Client: The target is a bacterial SET domain-containing protein.

Target sequence: MLSEKELHQLFYKKSSGIHGYGLFARGKIKKGDYMGEYDGPTVKRNGSHVLWVEDDGDDKWIGRNGKNLLRYLNHSTKPHAEFIGFELFALRNISPDDEITIDYGEEP

Starting binder: DEERREYERRVREAARELARLIREGASRREVRRARRRFIRLINFGLRRGRGGEITEEVFERASELIEEARERAAQ

Modelled complex:
């Protein structure tokens, strides 16, 4: 897990052309790089920054109310990164000052 | 708002389908597929900035429906 200081060394928050604030890369990130964890309290109720992931064991799901910089990730159908559980990984090379996006869910 | 109402309908439909499959004792593969579809749908709506409060209410009702189905299937 990356500390909040480490996250601020990798990323910055800025007004987005997509929606609200977005998360932007400070420097180059290589495909496959670990980009931190969606961190915050576990919750049972939905909310604007709650990320839900599958729980393998019980056909259930777990929600986290994001409190770190990763809460500013915006959606794209051509994402830069993906969550594996609550951990974020680069899907491709990311250039400095790119807005980093993920695919929260797409219905074809 | 038409887009909001359509999203709510899709969430409710996904929840009913998942609950139905659980109650019917559908295969683990079918239940998992329906669950994944539901989760992606609720994550999608929230992060597009289209209505956390709308999806919160619909999510609570959907969660209750699904949990009820699990409880009945266990009896």
């Amino acid at each position: 897990m990356l500390s909040e200081k480490e996250l601020h060394q990798l990323f910055y928050k800025k007004s987005s052309g997509i929606h609200g604030y977005g998360l932007f890369a400070r420097g180059k990130i290589k495909k496959g790089d670990y980009m931190g964890e969606y961190d915050g309290p576990t919750v049972k109720r939905n909310g604007s920054h709650v990320l839900w992931v599958e729980d393998d064991g019980d056909d259930k799901w777990i929600g986290r109310n994001g409190k770190n910089l990763l809460r500013y990730l915006n959606h794209s159908t051509k994402p830069h990164a993906e969550f594996i559980g609550f951990e974020l990984f680069a899907l491709r090379n990311i250039s400095p000052d790119d807005e980093i996006t993920i695919d929260y869910g797409e219905e074809p | 708002d038409e887009e909001r109402r359509e999203y709510e309908r899709r969430v409710r439909e996904a929840a009913r389908e998942l609950a139905r499959l659980i109650r019917e004792g559908a295969s683990r593969r079918e239940v998992r597929r329906a669950r994944r579809r539901f989760i992606r749908l609720i994550n999608f709506g929230l992060r597009r900035g289209r209505g956390g409060e709308i999806t919160e209410e619909v999510f609570e009702r959907a969660s209750e429906l699904i949990e009820e189905a699990r409880e009945r299937a266990a009896q």

Consultant: Every structure and every effect on binding discussed here is predicted, not measured.

Client: On the binder, Arg40 forms a salt bridge with target Asp103 and touches Gly105, while Asn43 hydrogen-bonds to the backbone of target Trp52. What do Arg40Glu and Asn43Leu do?

Consultant: They are predicted to be deleterious, and the mutant cannot be placed reliably on the target. Plausibly, glutamate repels Asp103 and leucine forfeits the hydrogen bond. The starting design remains the running best.

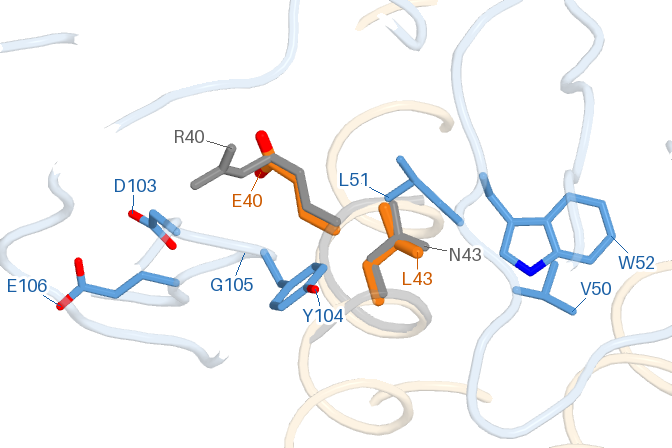
Arg40Glu and Asn43Leu are overlaid on the earlier pose, old side chains gray and new ones orange, with target residues including Trp52 and Asp103 in blue. In every panel, a dashed line is a polar contact in that particular model; the description keeps to bonds found in a majority of the models.

Client: Binder Phe38 rests on target Trp61, and Ile39 on target Trp52, Glu54 and Trp61. How about Phe38Ala with Ile39Leu?

Consultant: Computed binding goes down sharply, and no dependable pose emerges. Removing a ring and reshaping its neighbor probably spoils the fit against the tryptophans.

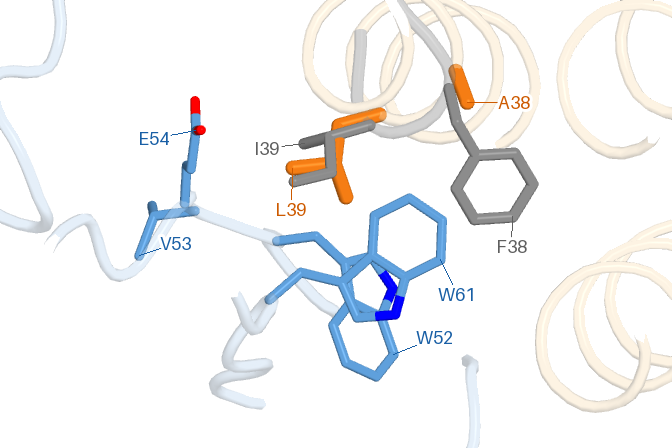
Phe38Ala and Ile39Leu are shown with target Trp52, Glu54 and Trp61.

Client: And Arg10Lys with Ile42Phe? Arg10 pairs with target Glu107, and Ile42 touches target Trp52.

Consultant: These replacements are expected to hurt. The binder's placement is uncertain, so crowding of Trp52 by phenylalanine is only a guess.

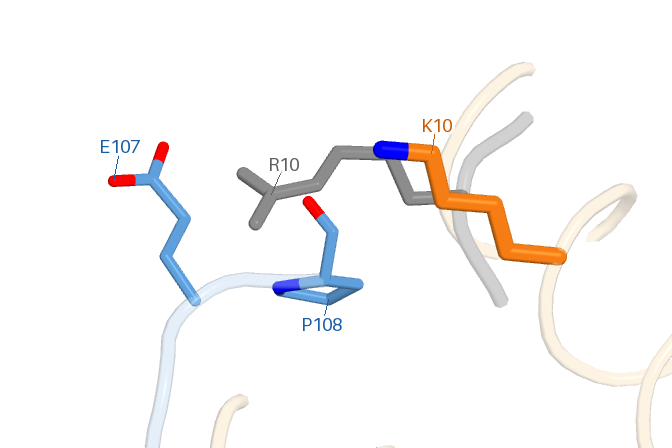
Arg10Lys is shown with target Glu107 and Pro108.

Client: Arg40 pairs with target Asp103, while Arg47 touches target Tyr104 and bonds to the Arg71 backbone. What of Arg40Tyr and Arg47Ala?

Consultant: They are predicted to be neutral and are not kept. Tyr40 lies along the target loop from Tyr104 to Pro108, and Ala47 meets target His75 and Tyr104. The new packing may offset the lost polar contacts.

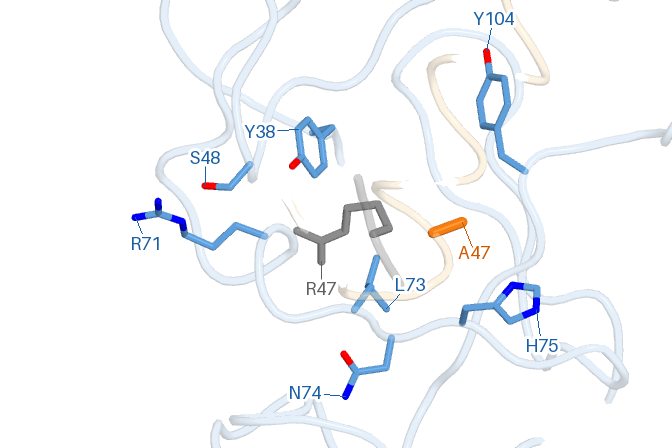
Arg47Ala appears with target Arg71, His75 and Tyr104.

Client: What if Arg10Leu and Ile42Leu replace those same partners of target Glu107 and Trp52?

Consultant: Computed binding is about unchanged, so the running best stands. Leu10 touches target Pro108 and Leu42 still covers Trp52, suggesting that the salt bridge is dispensable.

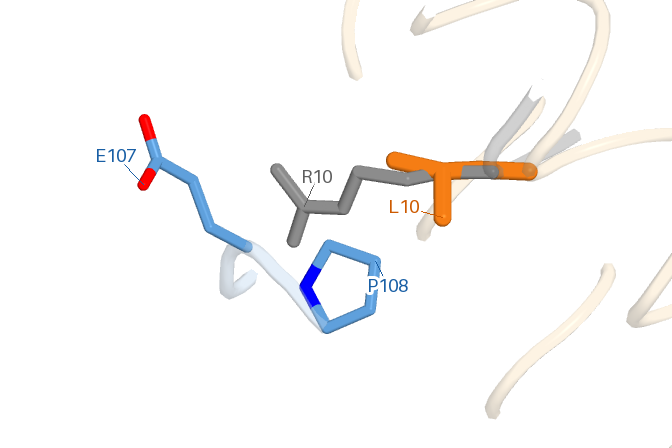
Arg10Leu appears with target Glu107 and Pro108.

Client: Leu46 only grazes target Gly47, Ser48 and Val50, and Glu56 hardly reaches target Asn46. How do Leu46Arg and Glu56Gln fare?

Consultant: The predicted effect is neutral, and neither is retained. Arg46 hydrogen-bonds to target Tyr38, Tyr104 and the Ser48 backbone, and Gln56 to the backbone of target Asn46. The cost of ordering and desolvating these side chains may cancel the new bonds.

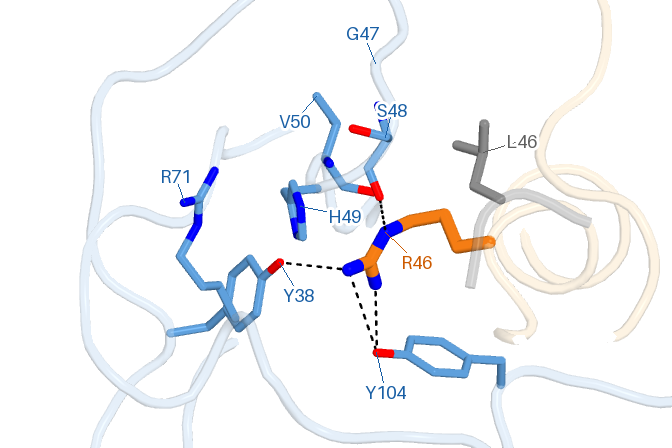
Leu46Arg is drawn with target Tyr38, Ser48 and Tyr104.

Client: What about Phe38Tyr and Ile39His, where the binder covers target Trp52 and Trp61?

Consultant: Computed binding goes down, with no trustworthy pose to inspect. More polar side chains may suit these aromatic faces poorly.

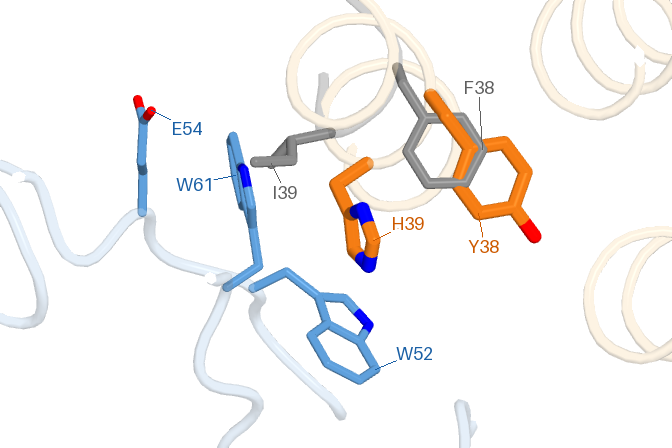
Phe38Tyr and Ile39His are drawn with target Trp52, Glu54 and Trp61.

Client: Arg35 forms salt bridges with target Glu54 and Asp59, and Arg70 bonds to the Asp59 backbone. What follows from Arg35Ala and Arg70Val?

Consultant: The predicted effect is negative. The mutant has no well-defined placement, perhaps because it loses positive charge facing an acidic loop.

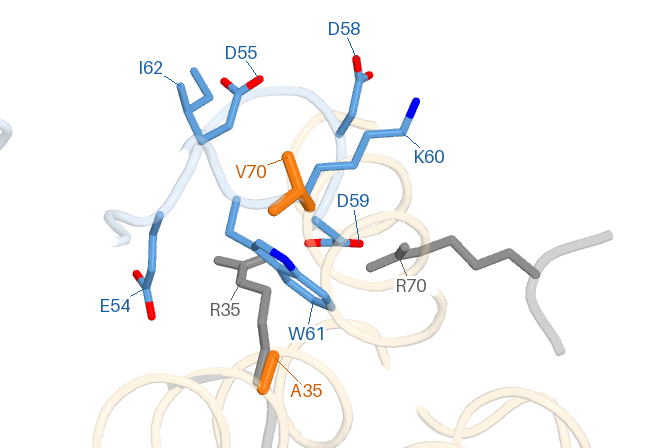
Arg35Ala and Arg70Val are overlaid on the earlier pose beside target Glu54, Asp59 and Lys60.

Client: Phe44 brushes target Tyr104 to Glu106, and Leu46 skims the target loop around Gly47. What do Phe44Tyr and Leu46Asn give?

Consultant: They are predicted to be strongly beneficial, making this mutant the running best. Tyr44 lies against target His75, Tyr104, Glu107 and Pro108. Binder Asn46 hydrogen-bonds to target Asn46 and the backbones of Gly47 and Val50. Two marginal positions seem to become anchors, though their shares cannot be separated.

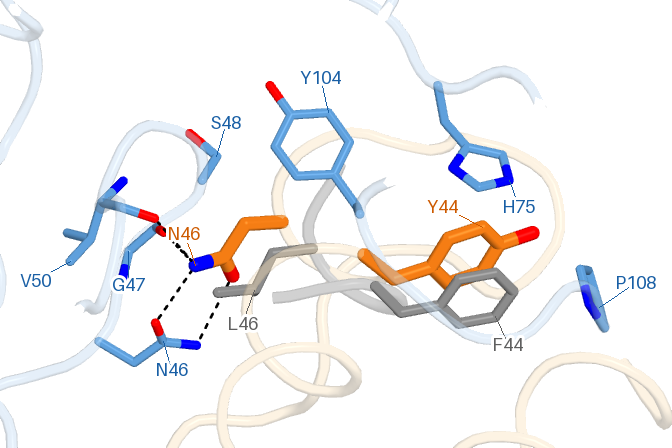
Phe44Tyr and Leu46Asn are shown with target Asn46, Gly47, Val50, His75 and Tyr104.

Client: With binder Asn46 making those bonds and Glu56 now paired with target Arg45, how do Asn46Arg and Glu56Gln compare?

Consultant: Here they are expected to hurt, and are dropped. Arg46 again reaches target Tyr38 and Tyr104, while Gln56 trades the salt bridge for a backbone bond. Arginine probably costs more now because it displaces a well-fitted asparagine instead of a loosely engaged leucine.

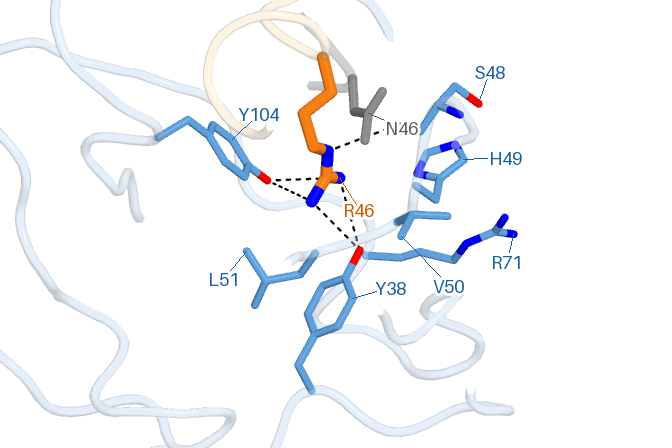
Asn46Arg is shown with target Tyr38, Ser48 and Tyr104.

Client: Arg50, in a binder loop, has no lasting target contact, and Ile66 touches target Trp61. What about Arg50Glu with Ile66Val?

Consultant: Computed binding goes up, and both join the running best. Val66 still touches Trp61, Glu50 stays free, and the binder's Arg47 backbone gains a bond to target His19. These contacts do not clearly explain the gain.

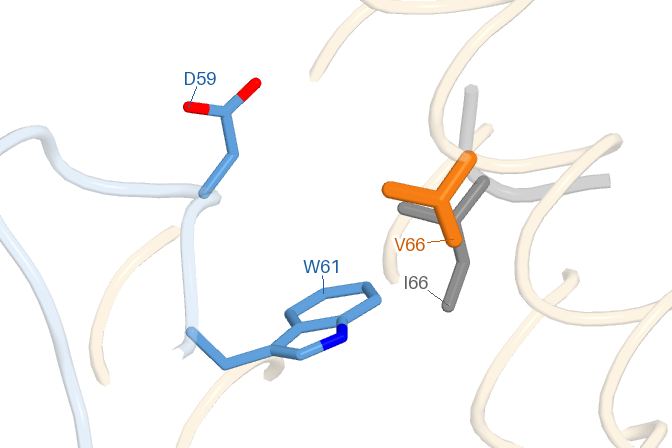
Ile66Val appears with target Asp59 and Trp61.

Client: Asn43 bonds to the backbone of target Trp52, and Arg70 now lies against target Asp59 and Lys60. What of Asn43Tyr and Arg70Leu?

Consultant: The predicted effect is strongly negative. Tyr43 touches target Val50, Leu51, Ile102 and Tyr104 but loses the hydrogen bond, and Leu70 keeps only Lys60. Bulk seems a poor substitute for an amide bonded to a strand's backbone, though either replacement could contribute.

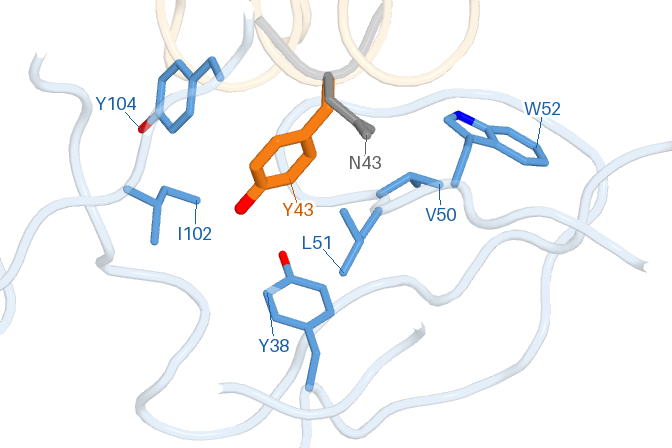
Asn43Tyr appears with target Val50, Leu51, Trp52 and Tyr104.

Client: Phe59 sits against target Arg45, Asn46 and Trp52, and Val66 against target Trp61. How do Phe59Asn and Val66Asn do?

Consultant: They are expected to hurt badly. Asn59 gains a backbone bond to target Asn46 but leaves Trp52, and Asn66 scarcely reaches Trp61. Lost hydrophobic cover on both tryptophans is the likely cause.

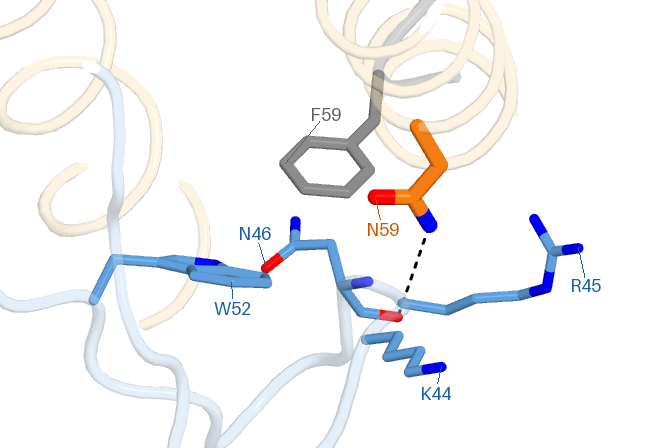
Phe59Asn is drawn with target Arg45, Asn46 and Trp52.

Client: Consider Arg28Asn with Val66Met. Arg28 currently pairs with target Asp58, and Val66 meets target Trp61.

Consultant: Computed binding drops steeply. Asn28 loses the salt bridge, and Met66 only grazes Trp61 despite being longer. Both the missing charge and a poorer shape may matter.

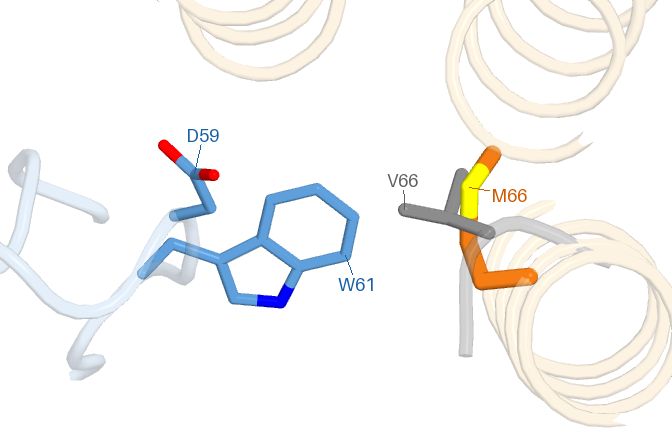
Val66Met is drawn with target Asp59 and Trp61.

Client: Arg32 also pairs with target Asp58, and Ile39 spans target Trp52, Glu54 and Trp61. What happens with Arg32Thr and Ile39Ser?

Consultant: This mutant is predicted to be highly deleterious. Thr32 makes no stable contact, and Ser39 retains only Trp52. Serine is probably too small and polar to bridge the rings, and the lost salt bridge may add to the cost.

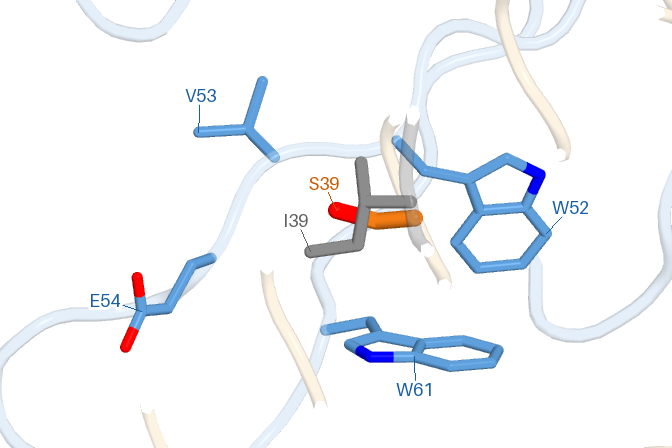
Ile39Ser is shown with target Trp52, Glu54 and Trp61.

Client: What about Asn46Arg with Val66Ile? Binder Asn46 bonds to target Asn46, Gly47 and Val50, and Val66 rests on target Trp61.

Consultant: The predicted effect is large and negative. Arg46 bonds to the backbones of target Ser48 and Val50 but loses target Asn46 and Gly47. Ile66 keeps Trp61, while binder Leu18 loses it. This again suggests that asparagine fits better, though undoing Val66 may also count.

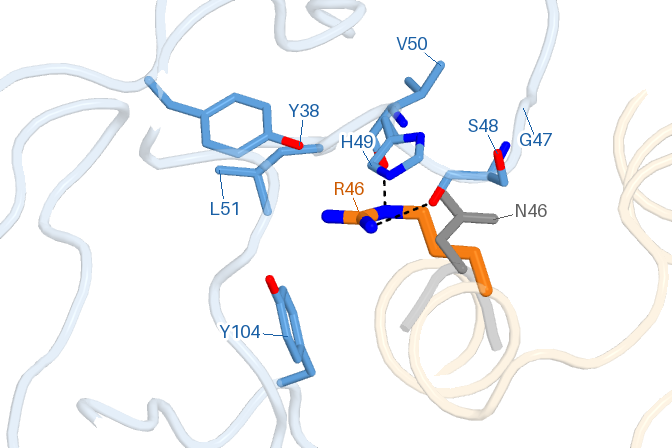
Asn46Arg is shown with target Gly47, Ser48, Val50 and Tyr104.

Client: Arg48 now just brushes target His19, and Glu56 pairs with target Arg45. What do Arg48Val and Glu56Gln do?

Consultant: They are expected to help, and both enter the running best. Val48 settles against target His75, and Gln56 bonds to the backbone of target Asn46. A compact side chain may suit the histidine ring, but neither replacement appears alone, so the credit is uncertain.

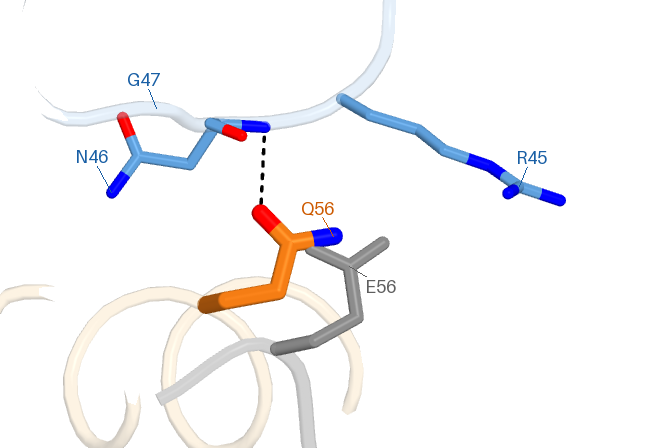
Glu56Gln appears with target Arg45, Asn46 and Gly47.

Client: Arg10 now touches target Pro108, and Phe59 touches target Asn46, Trp52 and Trp61. How about Arg10Lys with Phe59Lys?

Consultant: Computed binding falls a long way. Lys10 hardly reaches target Glu107, and Lys59 keeps only target Asn46. As with Phe59Asn, losing the ring's tryptophan packing is a likely reason.

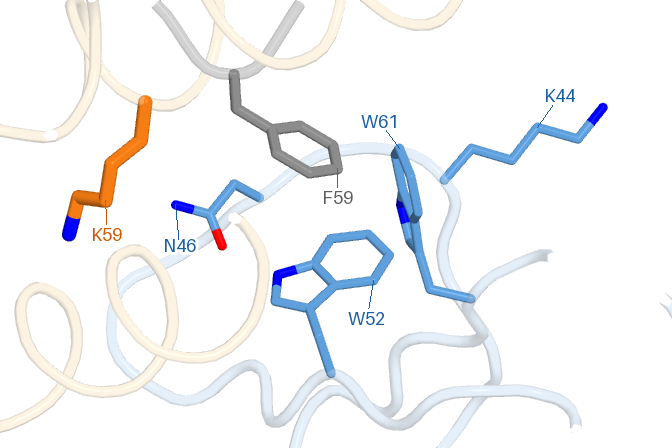
Phe59Lys appears with target Asn46, Trp52 and Trp61.

Client: Which design is best overall?

Consultant: The one carrying Phe44Tyr, Leu46Asn, Arg48Val, Arg50Glu, Glu56Gln and Ile66Val. Its predicted binding is far better than the starting design's, and its interface is modelled with confidence.

Its sequence: DEERREYERRVREAARELARLIREGASRREVRRARRRFIRLINYGNRVGEGGEITQEVFERASELVEEARERAAQ

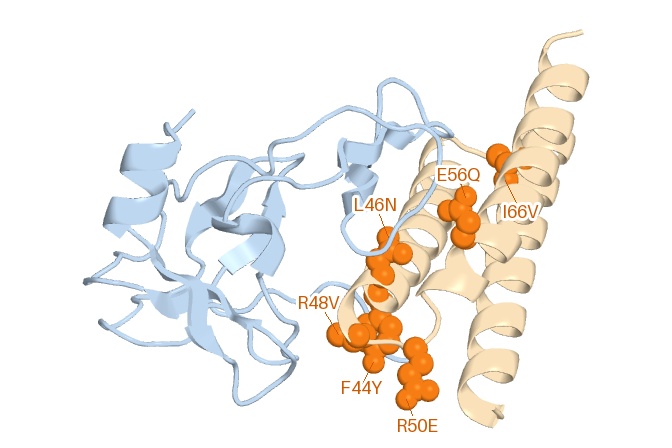
The final complex is shown with the target pale blue, the binder pale orange and the replaced side chains as orange spheres.

Client: What does this target want from a binder?

Consultant: The predictions favor hydrophobic cover over target Trp52 and Trp61, supplied by binder Leu18, Phe38, Ile39, Ile42, Phe59 and Val66. Beside that patch they favor amides that bond to the target backbone, at binder Asn43, Asn46 and, less certainly, Gln56. Binder Arg28, Arg32, Arg35 and Arg70 complement the target's acidic Glu54, Asp58 and Asp59. Binder Tyr44 and Val48 rest on target His75, with the tyrosine also covering the loop that ends at Pro108.

Binder positions 10, 40 and 47 look more tolerant. The predictions argue against small or polar residues over the tryptophans, bulky replacements for the two asparagines, and removing arginines near the acidic loop. Because the replacements come in pairs, each preference for a single position remains an inference.